# A minibinder against a DUF3795 domain-containing protein

The target, from a DUF3795 domain-containing protein of Lachnoclostridium sp. An169: MKTICGTDCTECAWKDKCGGCAETGGRPFGSECITAECYKTGGEECFLTYKAKTIKEFNELGIAGMPVITDLCQLIGAYVNLTYTLPNGQAVKFLDDNKIYLGYQVEKENSERCYGLVADRDYLLVCEYGCSGADPEIIVFKKR

The starting design, a helical binder of 64 residues: SNMTREEALAEAQEVVRSGEDTIENFWLLYAIAKRFDVEDEFMEAYDEGGLQAAAEFMRDFLAQ

Predicted starting complex, target first:
């Protein structure tokens, strides 16, 4: 069985929690998947074009200590999400648990912290955090 | 790469108009509030009336 983007579901580590890409029309966790949207629009070629554009956008942000990236991977919100504590003590998440994004993690140069890079159709996010996602901070949240 | 005050105002106006209480709208406006050094005022409005109240504060502040 295959997804809209051609991924083979029989080897997927997330199949116990997934609603099925074809069955849900490309919303296997309840919300949008940017990869499925690209494939519906123009297949693999559209997706690869979108991915290349997004890589370029991240590399052009000018973020201190961020290495050049050359790839992005599919990220499920629920599995990569971090929680930010607001000044009033309230916890808010950076991402929608139900979306599938494109993203990547890089080590910040001359630091023990990482940058987490996440994109969907409409937004770019760069978050900085420590080991196991400690003390996350928003670096960029930009509408594309 | 930095959003202008006019662009930020347009974003706040759209959130007020749509009334959509999304994670994306929260982070968009909260990041703007931090950039313009009104995080505390944003949070006061947010505590009183949620994202809608915070968006109204940002619209009014940015329009000044």
């Amino acid at each position: 069985m295959k997804t809209i983007c051609g991924t083979d579901c029989t080897e997927c580590a997330w199949k116990d929690k997934c609603g099925g890409c074809a069955e849900t029309g490309g919303r296997p966790f309840g919300s949008e998947c940017i990869t499925a949207e690209c494939y519906k629009t123009g297949g693999e070629e559209c997706f690869l074009t979108y991915k290349a554009k997004t890589i370029k956008e991240f590399n052009e942000l000018g973020i201190a200590g961020m290495p050049v990236i050359t790839d992005l991977c599919q990220l499920i919100g629920a599995y990569v999400n971090l929680t930010y504590t607001l000044p009033n003590g309230q916890a808010v998440k950076f991402l929608d648990d139900n979306k599938i994004y494109l993203g990547y993690q890089v080590e910040k140069e001359n630091s023990e912290r990482c940058y987490g890079l996440v994109a969907d159709r409409d937004y770019l996010l760069v978050c900085e955090y420590g080991c196991s996602g400690a003390d996350p901070e928003i670096i960029v949240f930009k509408k594309r | 790469s930095n959003m202008t005050r006019e662009e930020a105002l347009a974003e706040a106006q759209e959130v007020v108009r749509s009334g959509e209480d999304t994670i994306e709208n929260f982070w968009l406006l909260y990041a703007i509030a931090k950039r313009f050094d009104v995080e505390d005022e944003f949070m006061e409005a947010y505590d009183e009336g949620g994202l809608q109240a915070a968006a109204e504060f940002m619209r009014d502040f940015l329009a000044q």

The site is built mainly from target strands and loops. One stretch runs from Y84 through L86 and V92 to D96, and beside it lie Y123, I138 and F141. Binder helix 2 lays F26, W27, L28 and Y30 across this largely hydrophobic surface. Helix 3 meets the target loop at P87 and N88, while helix 1 reaches target K143.

All structures here are predicted, and each outcome comes from comparing modelled interfaces rather than from measurement. Every mutant is made from the working design, the best so far, and judged against it.

## Helix 2 at target F141

The mutant L28F brings a large predicted loss. Binder L28 rests against target F141, but with phenylalanine there the binder has no reliable placement. The larger, rigid ring may not fit the space that leucine occupies.

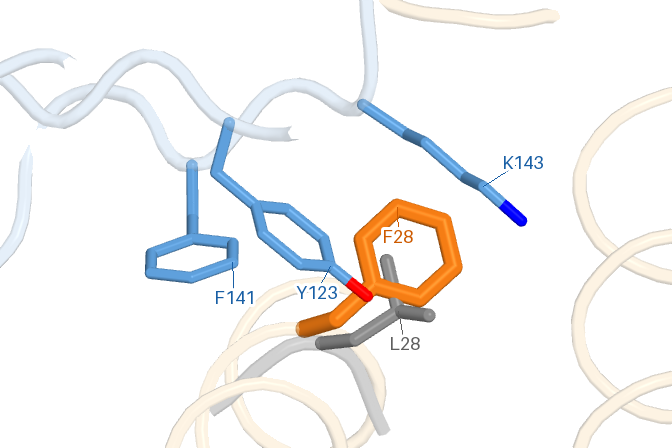
L28F near target Y123, F141 and K143, with the old side chain gray, the new one orange and target residues blue. These views use one predicted model apiece and draw its polar contacts as dashes; the text counts only contacts that most of the models share.

L28I is predicted to be harmless. Isoleucine keeps the contact with target F141 and also reaches Y123, suggesting that an aliphatic side chain of this size fits with either branching pattern. It offers no clear advantage, so L28 stays.

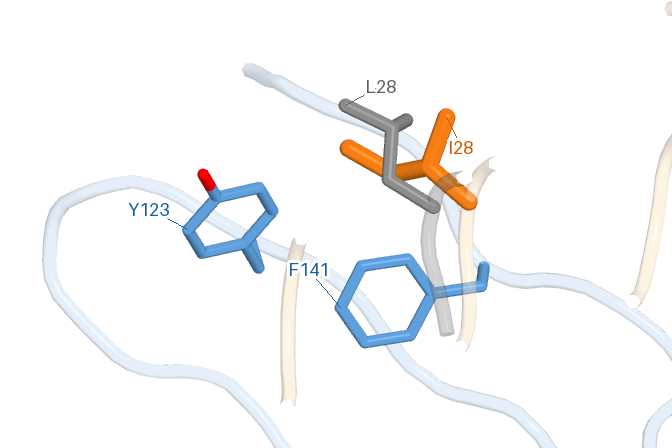
L28I beside target Y123 and F141.

With A31T, computed binding goes up. Binder A31 only grazes target F141, whereas threonine brushes both I138 and F141. A little extra bulk may fill the edge of this patch, though the contacts explain the gain poorly: binder K34 also leaves target I138, and binder E39 leaves target P87. T31 enters the working design.

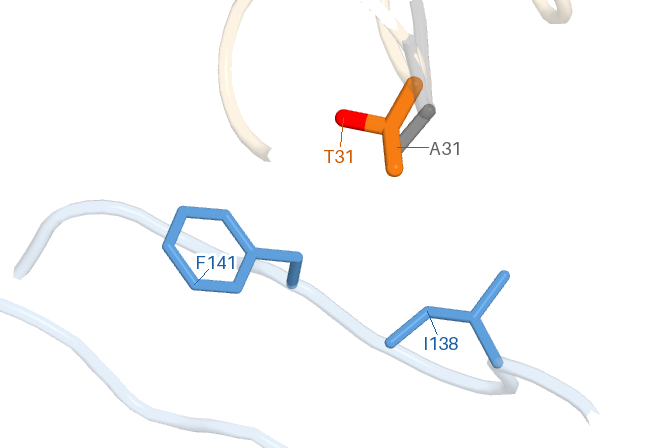
A31T beside target I138 and F141.

## The flanking helices

E11I, in helix 1, is predicted to diminish binding. Binder E11 lies against target K143 and forms a salt bridge with it, while isoleucine makes no lasting contact. Removing the charge pair is the likely cause, although binder I23 also loses its hold on target L95. E11 is kept.

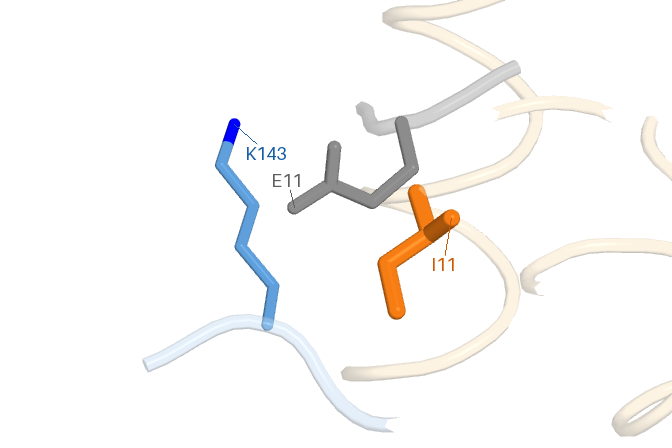
E11I near target K143.

The helix 3 mutant Y46V ranks far lower and is set aside. Binder Y46 lightly touches target L86, Q90 and V92; valine grazes only Q90, and binder I23 again parts from target L95. Such light contacts hardly explain so large an effect. The ring may also help hold the binder's helices in position.

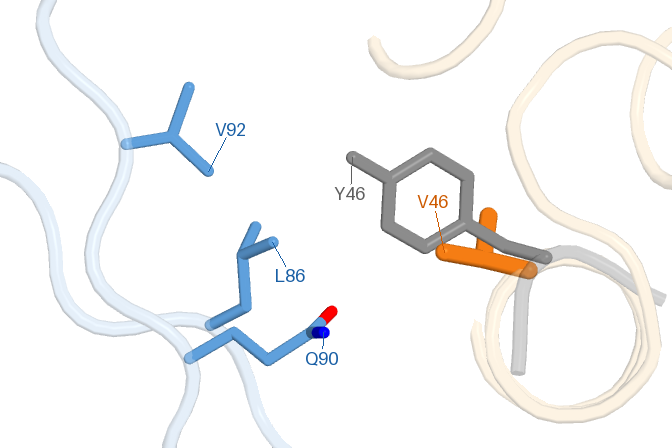
Y46V near target L86, Q90 and V92.

## Along the target stretch from Y84 to D96

Y30Q leaves computed binding about level. Binder Y30 packs against target Y84 and L86, and glutamine trades this for a hydrogen bond to Y84. The binder also shifts: its I23 moves from target L95 to V92, its F26 gains target Y84 and P87, and its E24 loses both a salt bridge with target K99 and an unfavorable approach to target D96. These changes may offset one another. The working design retains Y30.

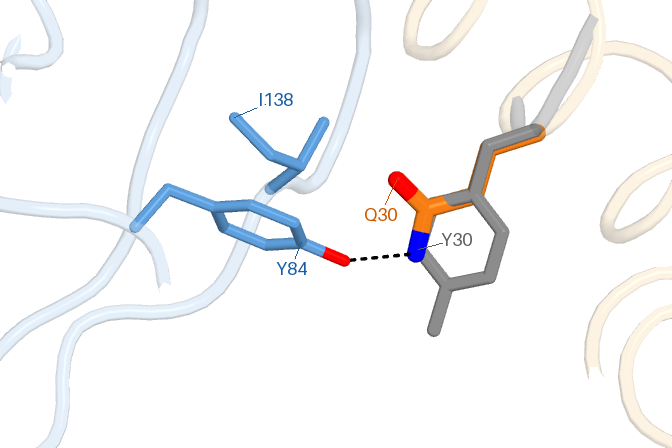
Y30Q near target Y84 and I138, with the old binder laid onto the new pose.

Together, L9Y, Y30F and D47R are predicted to be very harmful, and none is kept. Beforehand, binder L9 has no persistent target contact, Y30 lies on target Y84 and L86, and binder D47 hydrogen-bonds to target N88. The mutant yields no convincing complex. Reversing the charge at 47, removing the hydroxyl at 30 or crowding the binder's fold at 9 could each contribute.

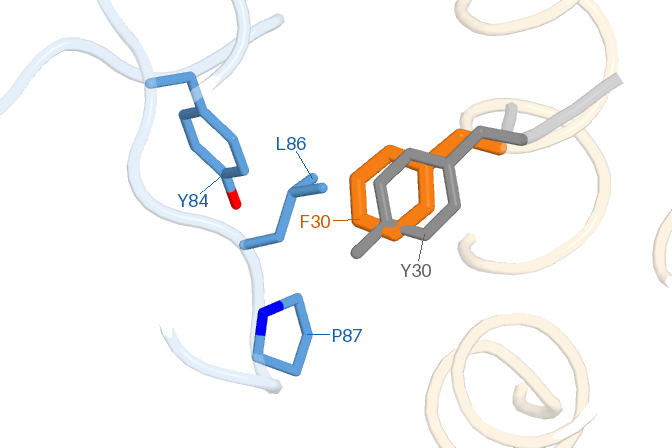
Y30F near target Y84, L86 and P87.

I23R is predicted to boost binding. Binder I23 contacts target L95, while arginine lies along both L95 and D96. Its long carbon chain can preserve hydrophobic contact, and its positive charge plausibly suits the nearby aspartate, though no salt bridge appears there. Farther along helix 2, W27 gains packing against target K93, Y30 a hydrogen bond to target Y84, and K34 a salt bridge with target E137. R23 is carried forward.

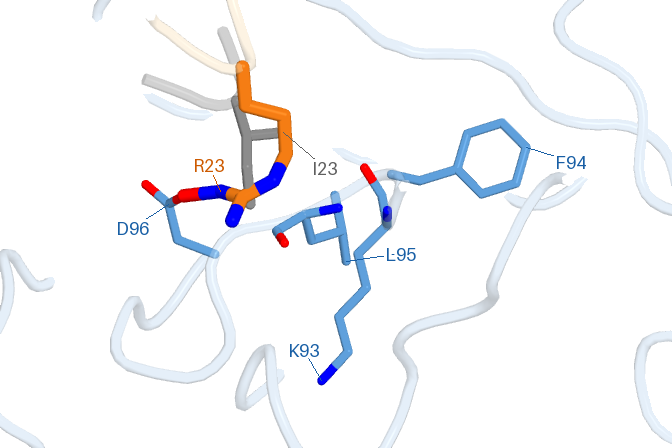
I23R beside target K93, F94, L95 and D96.

Computed binding goes down sharply with F26H. Binder F26 covers target L86 and V92, and with histidine the complex cannot be modelled with confidence. A polar ring is probably a poor partner for these aliphatic side chains, which offer it no hydrogen bonds. The edit is dropped.

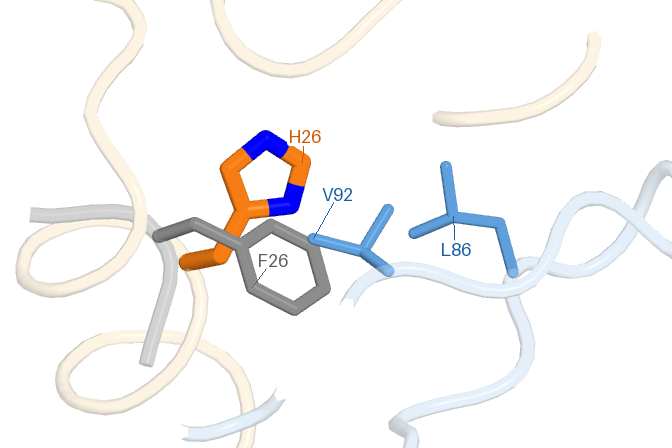
F26H near target L86 and V92.

The combination of E24L, N25D and F26H also ranks far lower and is discarded. In the working design, E24 rests on target Y123 and F141, N25 skims target Y123, and F26 covers target L86 and V92. The mutant finds no dependable position. Since F26H alone does the same, little can be learned about the other two edits.

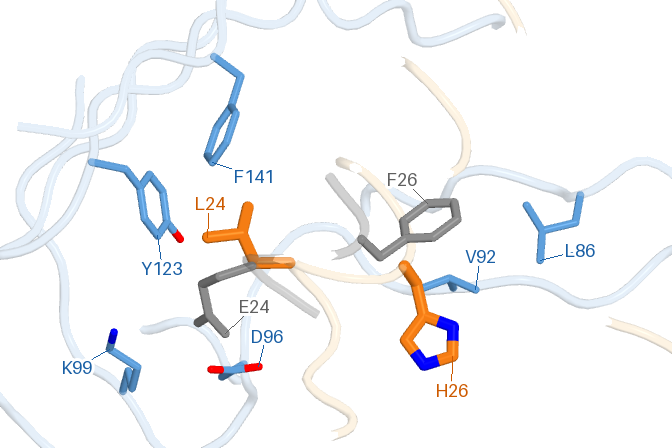
E24L and F26H among target L86, V92, D96, K99, Y123 and F141.

## Helix 1 and the start of helix 2

Q13E makes little difference to predicted binding. Neither glutamine nor glutamate at this helix 1 position steadily touches the target, which probably explains why the added charge is tolerated. Binder R23 picks up a hydrogen bond to the backbone of target F94 without evident benefit, and Q13 remains.

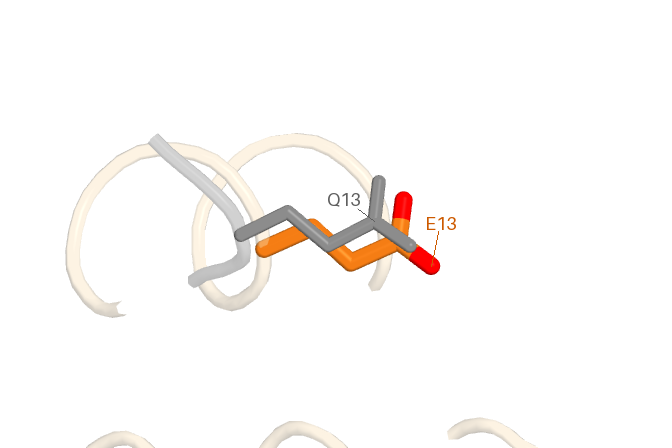
Q13E, with no target residue close enough to be drawn.

R23S gives a predicted loss. Arginine spans target L95 and D96, whereas serine holds neither, and binder W27 stops packing against target K93. Serine is presumably too short to reach a loop that both isoleucine and arginine can touch. R23 stays.

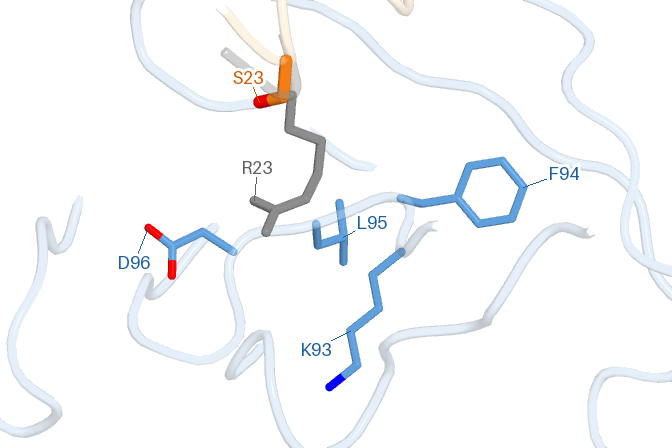
R23S near target K93, F94, L95 and D96.

The mutant carrying S1E, E24W and T31M is predicted to diminish binding greatly. At binder position 24, tryptophan keeps target Y123 and F141, adds Y101, D120 and L125, and hydrogen-bonds to D120. Binder R23 and W27 also gain contacts with target F94. However, binder residue 1 loses its backbone hydrogen bond to target L61, and M31 only skims target I138, against which T31 now packs. The links from binder W27, Y30 and K34 that arrived with I23R disappear too. New contacts in one place may thus unseat the rest of a helix, but no single edit can be blamed, and all three are dropped.

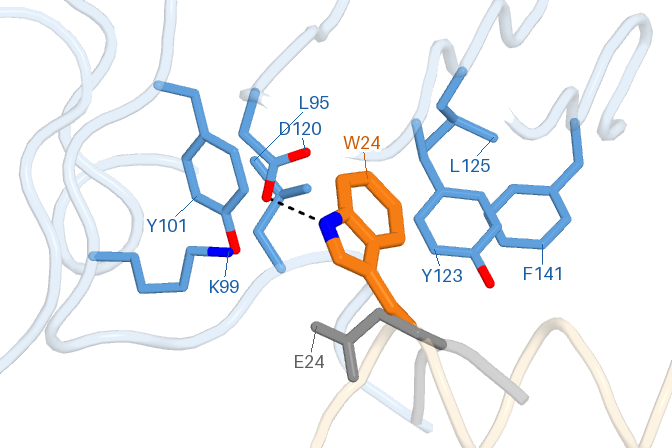
E24W among target L95, K99, Y101, D120, Y123, L125 and F141.

## The middle of helix 2

Combining E24Q, L28M and Y30H sends computed binding far down. Binder E24 and L28 both lie against target F141, and Y30 both packs against and hydrogen-bonds to target Y84; after the edits, no trustworthy arrangement emerges. Modest changes along one helical face may add up, or one may dominate. The working design is unchanged.

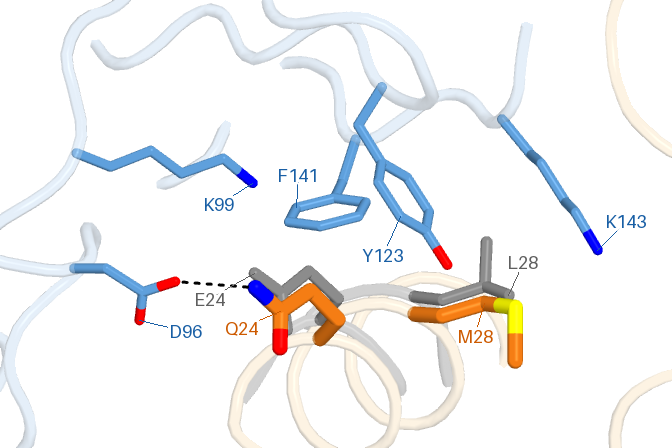
E24Q and L28M near target D96, K99, Y123, F141 and K143.

A12V, F26L and Q52A together give a predicted gain. Binder positions 12 and 52 have no steady target contact before or after. L26 keeps target V92 but gives up L86 and, unlike histidine, remains nonpolar. Elsewhere, binder R23 gains target V92, binder T31 meets target V140, and binder Y46 hydrogen-bonds to target Q90, while the salt bridge from binder E11 to target K143 is lost. The smaller leucine may let the helices settle differently, but the other edits could equally act through the binder's fold. All three join the working design.

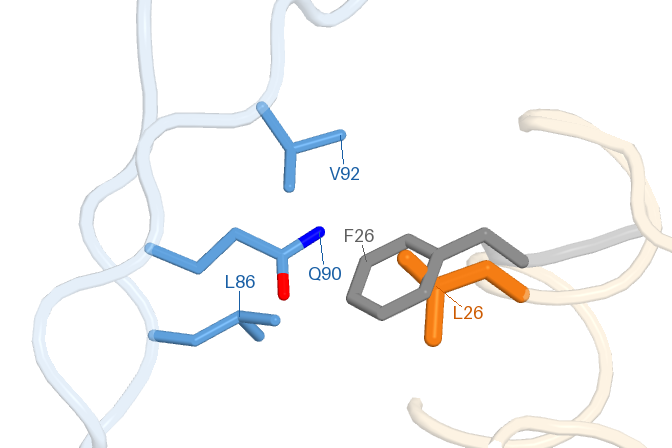
F26L beside target L86, Q90 and V92.

W27V is predicted to be severely harmful. Binder W27 contacts target Y84, V92, K93, F94, I138 and F141, and hydrogen-bonds to the K93 backbone. Valine retains only F141, and binder E24 comes away from target Y123 and F141. New hydrogen bonds, from binder R23 to the target K93 backbone and from binder T31 to target Y84, apparently cannot replace a broad ring that bridges both sides of the site. W27 is retained.

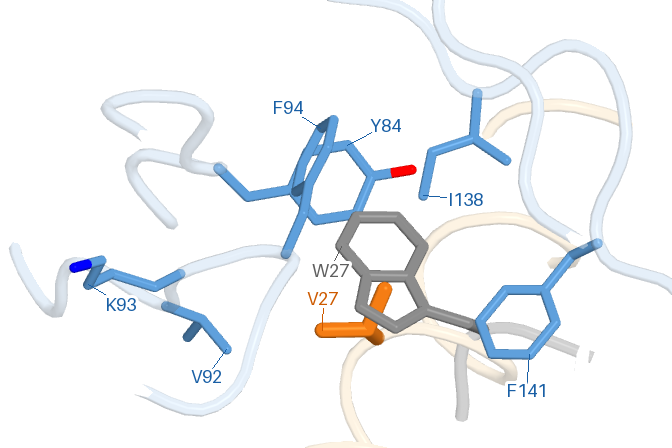
W27V among target Y84, V92, K93, F94, I138 and F141.

## The whole interface

The best design carries A12V, I23R, F26L, A31T and Q52A. It ranks far higher than the starting design, and its interface is predicted with confidence.

Its sequence: SNMTREEALAEVQEVVRSGEDTRENLWLLYTIAKRFDVEDEFMEAYDEGGLAAAAEFMRDFLAQ

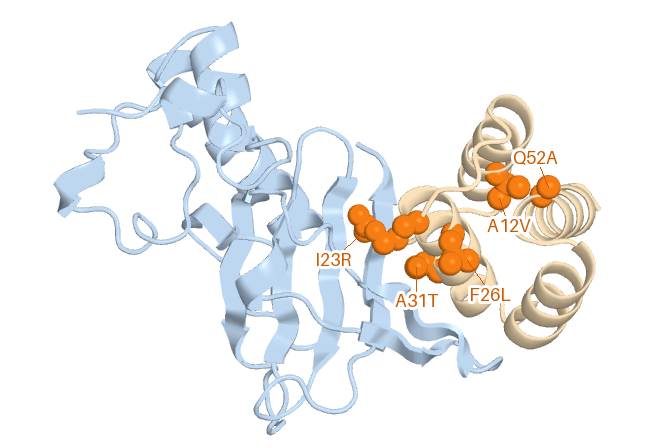
The final complex, with the target pale blue, the binder pale orange and side chains that differ from the start as orange spheres.

The predictions favor a binder helix centered on tryptophan at 27, which combines wide hydrophobic contact with a hydrogen bond to the target backbone. Around it they favor a nonpolar residue at 26 facing target V92, leucine or isoleucine at 28 on target F141, and threonine over alanine at 31. Arginine is preferred at 23, beside target L95 and D96. Position 30 accepts tyrosine or glutamine, both able to hydrogen-bond to target Y84, and helix 3 does much better with tyrosine than valine at 46.

The final model also places binder E24 on target Y123 and F141, binder K34 with target E137, and binder M43 and D47 at the target loop around N88, though none of these is tested alone. Glutamate is favored over isoleucine at binder position 11, even if its salt bridge is absent from the final model. In the binder, the predictions argue against a small residue in place of W27 or Y46, a polar ring at 26, a bulky ring at 28 and a short side chain at 23.